# Nanobody variants against a Fis family transcriptional regulator

The target was a Fis family transcriptional regulator from Gammaproteobacteria.

Target sequence: MRKNDKKLDNSIRIQLTEVCDYALDHTQGFLWLTHTVDYKRFPNSLAVRCVFTADSLAAAIQETPLNQLIKDKLSTAGINIQFTQIQYTPEKIN

Starting nanobody, numbered sequentially rather than by an antibody scheme: QLQLVESGGGLVQAGGSMRLSCAASRNIRMFIVGWHRQAPGKQRELVAKIIDDRTDYADSVKGRFTISRDNTKNTVYLQMNSLKVEDTAVYYCAAEIRGKYRTYWGQGTQVTVSS

Co-folded model of the target and the binder:
């Protein structure tokens, strides 16, 4: 990983940690979030996946309760993404 | 926030058994949960961890310790059998949210194994 990629990775993780801490306390049905990124296609490749309980997923998809927060937090680090880069998914439950 | 409270520690003779409990303040089904220990003068080391149904153990405790989880009680257990003096340590419960963004720690419980 190049030095610039490590700096970007750290910035993403710092901001998304704040989102995760907020969501655990304030966002009904939130379980965890994660991200993937290909630095060769950054920032368009940055994908944030927000995982919710099955019972709350329909509401989360409709209301997108973390979209603006994620965008705002990443923007403070100079990282601008579109809402289409944020997905709301269930945890796989068998 | 997530709070973790360990219990079940104490004094036990070598060869004995003890079960530690880690009670969580909320559902931890989606967390990676582990037990760590720190002996006097040593670094904290991972002893056992559980994610979903998968468990992993330090070599020094394999076959003697079993980690398990009861999601209905938001509790993770460490069953310790065939205890040795070397197992004497403060045992800490840790829970990591799966994105690996934050780890929550308990305050620890002392386990003392006497010969």
């Amino acid at each position: 990983m190049r030095k610039n990629d490590k700096k970007l990775d750290n910035s993403i993780r710092i901001q998304l940690t704040e989102v995760c801490d907020y969501a655990l306390d304030h966002t009904q049905g939130f379980l965890w979030l994660t991200h993937t990124v290909d630095y060769k296609r950054f920032p368009n490749s940055l994908a944030v996946r927000c995982v919710f309980t099955a019972d709350s997923l329909a509401a989360a998809i409709q209301e997108t309760p973390l979209n603006q927060l994620i965008k705002d937090k990443l923007s403070t680090a100079g990282i601008n993404i579109q809402f289409t880069q944020i997905q709301y998914t269930p945890e796989k439950i068998n | 926030q997530l709070q973790l409270v360990e219990s079940g520690g104490g004094l036990v003779q070598a060869g004995g058994s003890m079960r530690l409990s880690c009670a969580a303040s909320r559902n931890i089904r989606m967390f990676i949960v582990g037990w760590h220990r720190q002996a006097p003068g040593k670094q904290r080391e991972l002893v056992a961890k559980i994610i979903d149904d998968r468990t992993d153990y330090a070599d020094s405790v394999k076959g003697r310790f079993t980690i398990s989880r009861d999601n209905t009680k938001n509790t993770v257990y460490l069953q310790m059998n065939s205890l040795k003096v070397e197992d004497t340590a403060v045992y800490y419960c840790a829970a990591e949210i799966r994105g690996k963004y934050r780890t929550y720690w308990g305050q620890g419980t002392q386990v003392t194994v006497s010969s």

All structures and binding outcomes here were predicted by computation, and none was measured in an experiment.

Mutant 1. Ile97→Val shortened a side chain in the nanobody's CDR3 loop that rested against Cys20, Leu24 and Trp32 of the target. Predicted binding was essentially unchanged, and the starting nanobody remained the best design so far. Valine reached only the target's Trp32, and a backbone hydrogen bond from binder Lys100 to target Arg13 also disappeared. The lost contacts apparently contributed little.

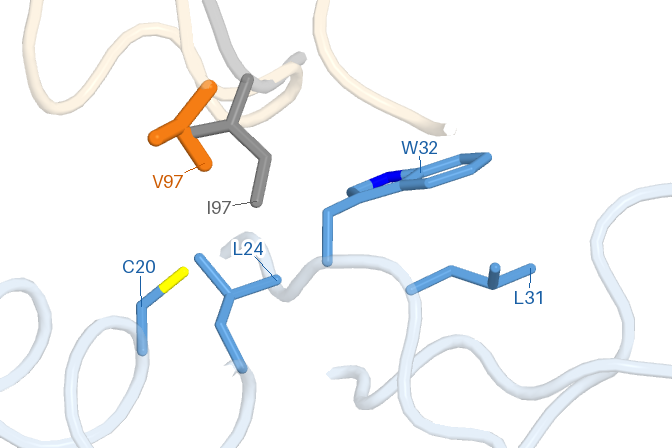
Ile97→Val beside target Cys20, Leu24, Leu31 and Trp32, with the old side chain in gray, the new one in orange and target residues in blue. These views use one predicted model apiece and draw its polar contacts as dashes; the text counts only contacts that most of the models share.

Mutant 2. Arg102→Asn put a short, neutral amide in CDR3, where arginine had leaned on the target's Asp21 and formed a salt bridge with it. The calculation disfavored the replacement, so arginine stayed. The mutant could not be placed reliably on the target, leaving its contacts unknown. Asparagine probably lacked both the charge and the reach to pair well with that carboxylate.

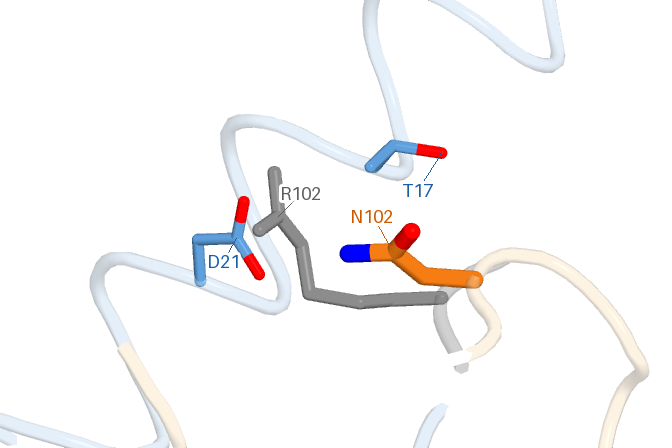
Arg102→Asn, shown with Thr17 and Asp21 of the target.

Mutant 3. Tyr101→Arg exchanged a CDR3 ring for a flexible, positively charged chain. The tyrosine lay against the target's helix residues Arg13, Leu16 and Thr17 and strand residues Leu33, Thr34 and His35. It also hydrogen-bonded to His35 and, through its backbone, to Thr17. The modelled interaction got weaker, and the mutant was set aside. No dependable bound structure emerged, but a positive charge might sit poorly among the target's leucines and beside its Arg13.

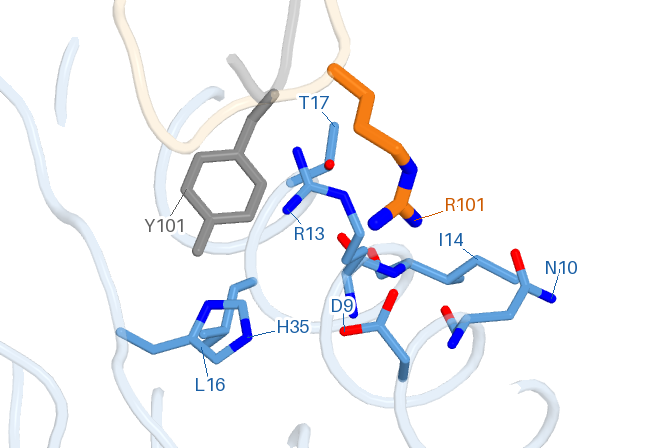
Tyr101→Arg laid onto the earlier design's pose, near target residues including Arg13, Leu16, Thr17 and His35.

Mutant 4. Tyr104→Leu altered a CDR3 residue that only grazed the target's Asp21 and Leu24. It was predicted to diminish binding and was not kept. The mutant's position on the target was uncertain, and such light original contacts did not readily explain the loss. The tyrosine may have supported the loop's shape or offered the aspartate a polar partner.

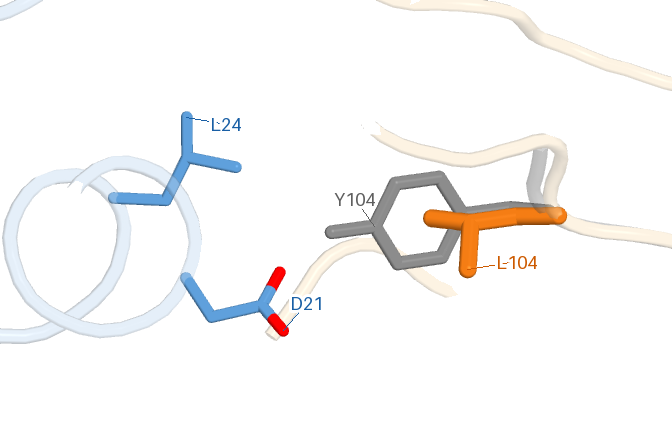
Tyr104→Leu superimposed on the earlier design's pose, next to target Asp21 and Leu24.

Mutant 5. Tyr101→Ile placed a branched hydrocarbon where the ring had spanned the target's helix and strand and hydrogen-bonded to its His35. This was computed to be unfavorable, and tyrosine was retained. The prediction gave no trustworthy arrangement to inspect. Hydrophobic character alone seemed insufficient, perhaps because isoleucine has neither a flat face nor a polar tip.

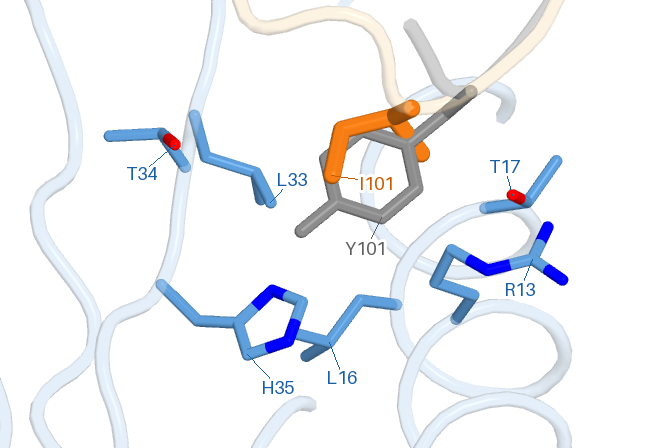
Tyr101→Ile among target Arg13, Leu16, Thr17, Leu33, Thr34 and His35.

Mutant 6. Tyr101→His brought a smaller, polar ring to the spot where tyrosine touched target Leu16, Leu33, His35 and their neighbors. Predicted binding diminished, leaving the best design so far as it was. How this mutant would sit was unresolved. Histidine is aromatic and can form hydrogen bonds, but it may have been too short to fill the space and reach the same partner.

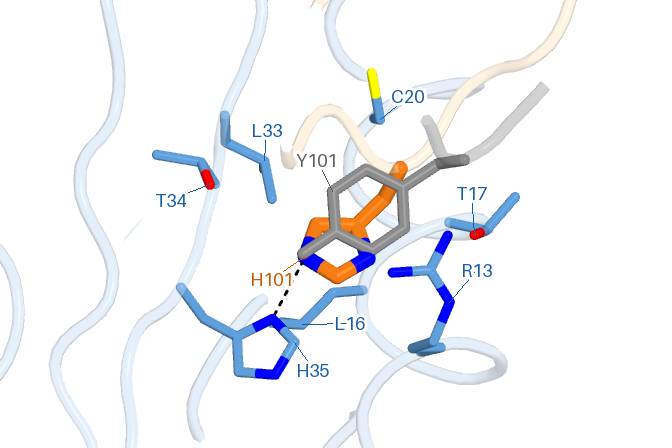
Tyr101→His with nearby target residues, including Leu16, Cys20, Leu33 and His35.

Mutant 7. Tyr101→Pro changed both the side chain that lay between the target's helix and strand and the backbone that hydrogen-bonded to its Thr17. The replacement was disfavored by the calculation and dropped. Without a credible model of the complex, the cause could only be inferred: proline removes the aromatic ring and the backbone amide hydrogen, and it restricts how a loop can bend.

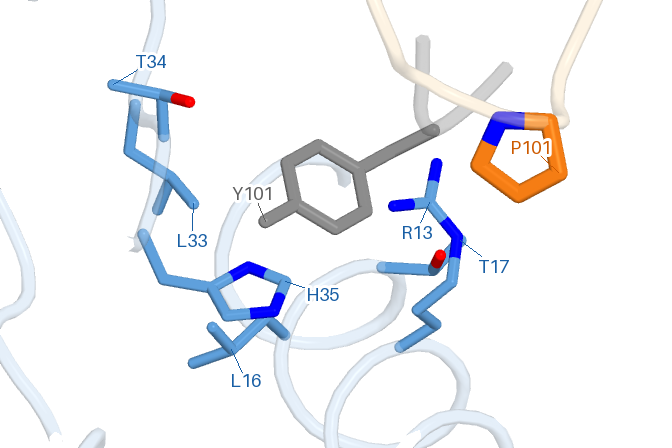
Tyr101→Pro overlaid on the earlier design's pose, with target Arg13, Leu16, Thr17 and Leu33 through His35.

Mutant 8. Tyr101→Phe removed just the hydroxyl from the residue that nestled against target Leu16 and Leu33 and hydrogen-bonded to target His35. The modelled interaction weakened, so tyrosine again stayed. The new contacts could not be assigned, but the comparison isolated the hydroxyl. Its likely bond to His35, presented at the end of a ring, would account for the preference for tyrosine over the other residues tried here.

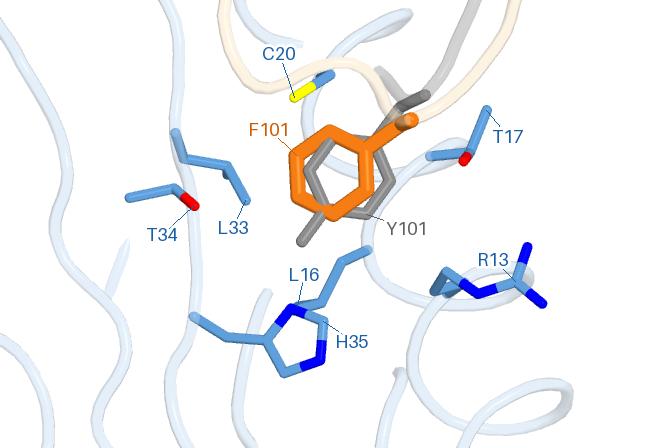
Tyr101→Phe in a view that includes target Arg13, Leu16, Cys20, Leu33 and His35.

Mutant 9. Lys100→Ile replaced a CDR3 residue whose link to the target was a backbone hydrogen bond with Arg13. The change was computed to be unfavorable and was not carried forward. No binding geometry could be trusted, and a backbone contact did not itself explain why the side chain mattered. Isoleucine branches close to the main chain and may have distorted the loop beside binder Tyr101.

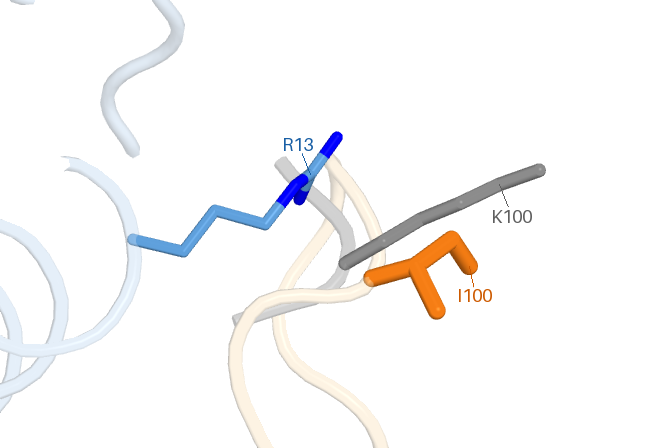
Lys100→Ile alongside the target's Arg13.

Mutant 10. Tyr104→Ser put a small polar residue in place of the ring that brushed target Asp21 and Leu24. The calculation disfavored it, and the starting nanobody remained the best design so far. The mutant's placement was too uncertain to read. Since neither leucine's hydrophobic bulk nor serine's hydroxyl had substituted for tyrosine, the position probably benefited from the ring's shape or reach.

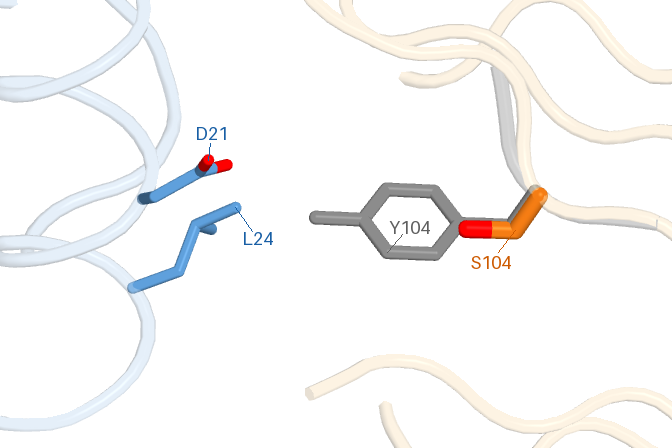
Tyr104→Ser mapped onto the earlier design's pose, beside target Asp21 and Leu24.

Mutant 11. Met30→Phe introduced a ring into CDR1, where methionine had touched the target's strand residues Leu31 and Trp32 and its loop residue Glu91. This was predicted to boost binding, and the mutant became the best design so far. Phenylalanine met the same partners, while binder Lys100 lost its backbone hydrogen bond to target Arg13. A broad, rigid ring probably covered this largely nonpolar patch better than flexible methionine did.

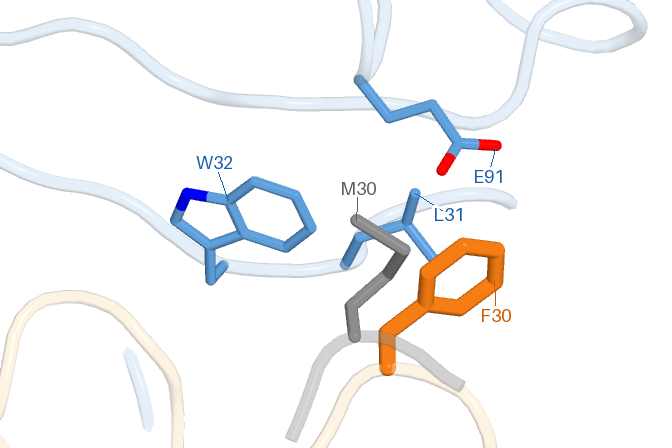
Met30→Phe facing Leu31, Trp32 and Glu91 of the target.

Mutant 12. Phe30→Tyr added a hydroxyl to the newly installed ring, which sat against target Leu31, Trp32 and Glu91. The modelled interaction was about as strong as before, and phenylalanine was kept. Tyrosine still touched Leu31 and Glu91 but no longer Trp32. Either ring appeared to suit the patch, with no evident net benefit from the hydroxyl.

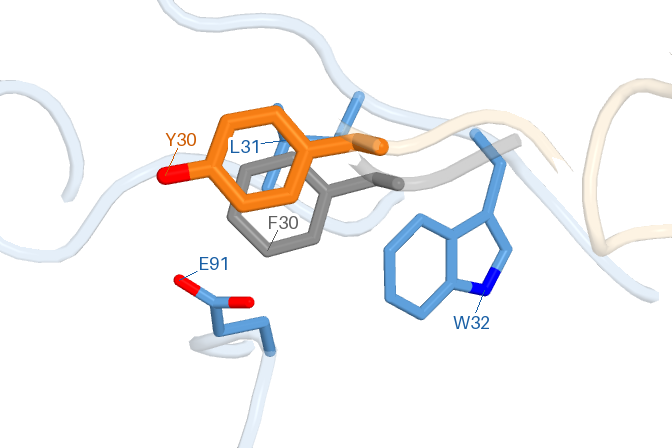
Phe30→Tyr, drawn with target Leu31, Trp32 and Glu91.

Mutant 13. Tyr101→Ile was now made in the design carrying Phe30. Here the tyrosine still bridged the target's helix and strand, with hydrogen bonds to Thr17 and to both the side chain and backbone of His35. The modelled interaction got much weaker, and the replacement was discarded. The mutant had no well-defined place on the target. The gain in CDR1 apparently could not make up for losing the tyrosine's packing and hydrogen bonding.

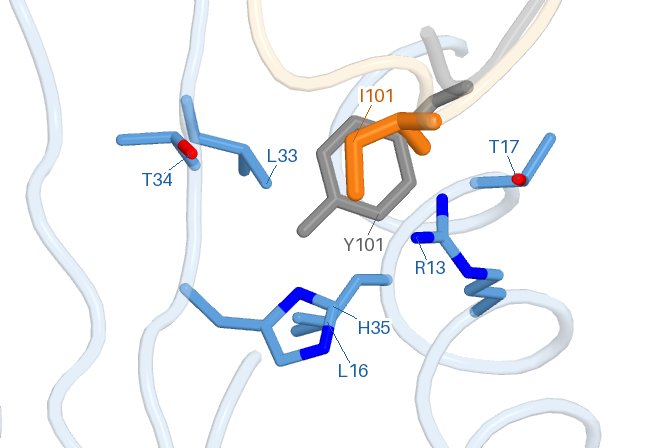
Tyr101→Ile surrounded by target Arg13, Leu16, Thr17, Leu33, Thr34 and His35.

Mutant 14. Arg26→Val took away a CDR1 arginine that formed a salt bridge with target Asp25, lay against target Leu24 and hydrogen-bonded to that leucine's backbone. Predicted binding hardly moved, so the best design so far kept its arginine. Valine made only glancing contact with Leu24. The arginine's polar bonds seemed to bring little net benefit, perhaps because they barely repaid the cost of shedding water and immobilizing a long side chain.

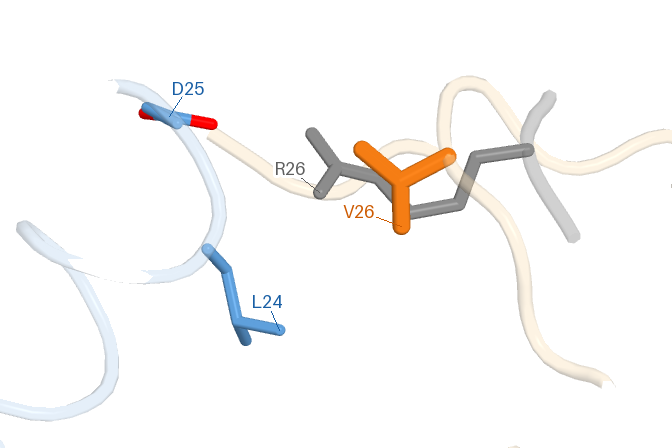
Arg26→Val next to the target's Leu24 and Asp25.

Mutant 15. Ile97→Pro constrained the CDR3 backbone at a residue that, in the Phe30 design, touched target Leu24 and Trp32. The change was computed to be roughly neutral, and isoleucine stayed. Proline rested against target Cys20 instead. Together with the valine mutant, this suggested that the position accepted different nonpolar shapes without depending on any particular contact.

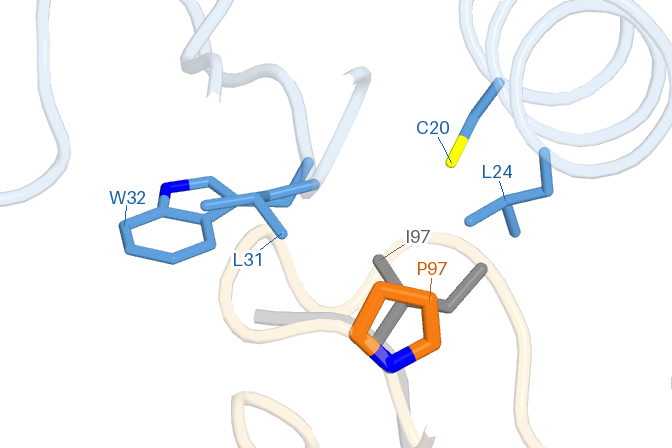
Ile97→Pro near target Cys20, Leu24, Leu31 and Trp32.

Mutant 16. Arg26→Trp set a large aromatic side chain where arginine had engaged target Leu24 and paired with target Asp25. The calculation favored it, making this the best design so far. Tryptophan itself only skimmed Leu24, so its own contacts did not explain the gain. Elsewhere, the binder's framework residue Leu2 settled against target Leu24 and Asp25, and binder Arg102 gained packing against target Asp21. The bulky ring may have acted indirectly, adjusting how the nanobody sat in a way valine could not.

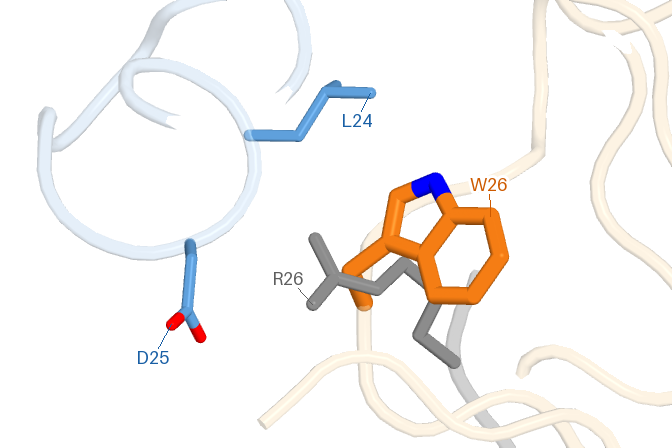
Arg26→Trp with Leu24 and Asp25 of the target.

The best design overall carried Arg26→Trp + Met30→Phe. Its modelled interaction was much stronger than that of the starting nanobody, although confidence in the predicted interface was only moderate.

Final sequence: QLQLVESGGGLVQAGGSMRLSCAASWNIRFFIVGWHRQAPGKQRELVAKIIDDRTDYADSVKGRFTISRDNTKNTVYLQMNSLKVEDTAVYYCAAEIRGKYRTYWGQGTQVTVSS

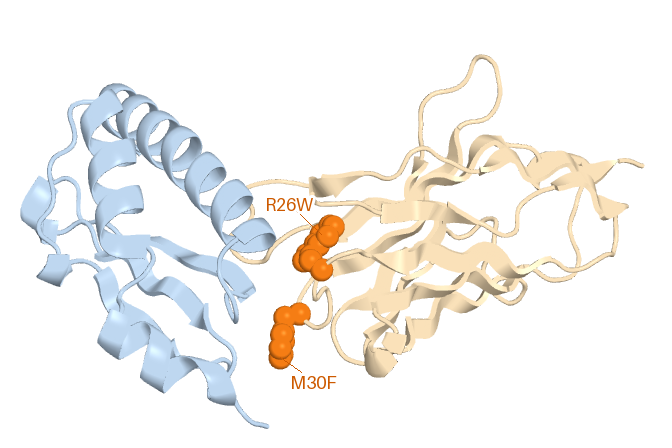
The whole final complex, with the target in pale blue, the binder in pale orange and the binder's Trp26 and Phe30 side chains as orange spheres.

The predictions favored a binder anchored by Tyr101, with its ring between the target's helix and strand and hydrogen bonds to target Thr17 and His35. Nearby, they favored the long, positive Arg102 and the aromatic Tyr104, which in the final model met target Asp21 through a salt bridge and a hydrogen bond, respectively. In CDR1 they preferred phenylalanine or tyrosine at position 30, against target Leu31 and Glu91, and tryptophan at position 26, where a salt bridge to target Asp25 appeared dispensable. Binder position 97 accepted each of the nonpolar residues tried.

The changes to avoid, by these calculations, all lay in CDR3: replacing Tyr101, even with phenylalanine, trading Arg102 for a short neutral residue, removing the ring at position 104, or putting isoleucine in place of Lys100. What the predictions favored against this target was keeping those CDR3 residues intact and adding aromatic side chains in CDR1.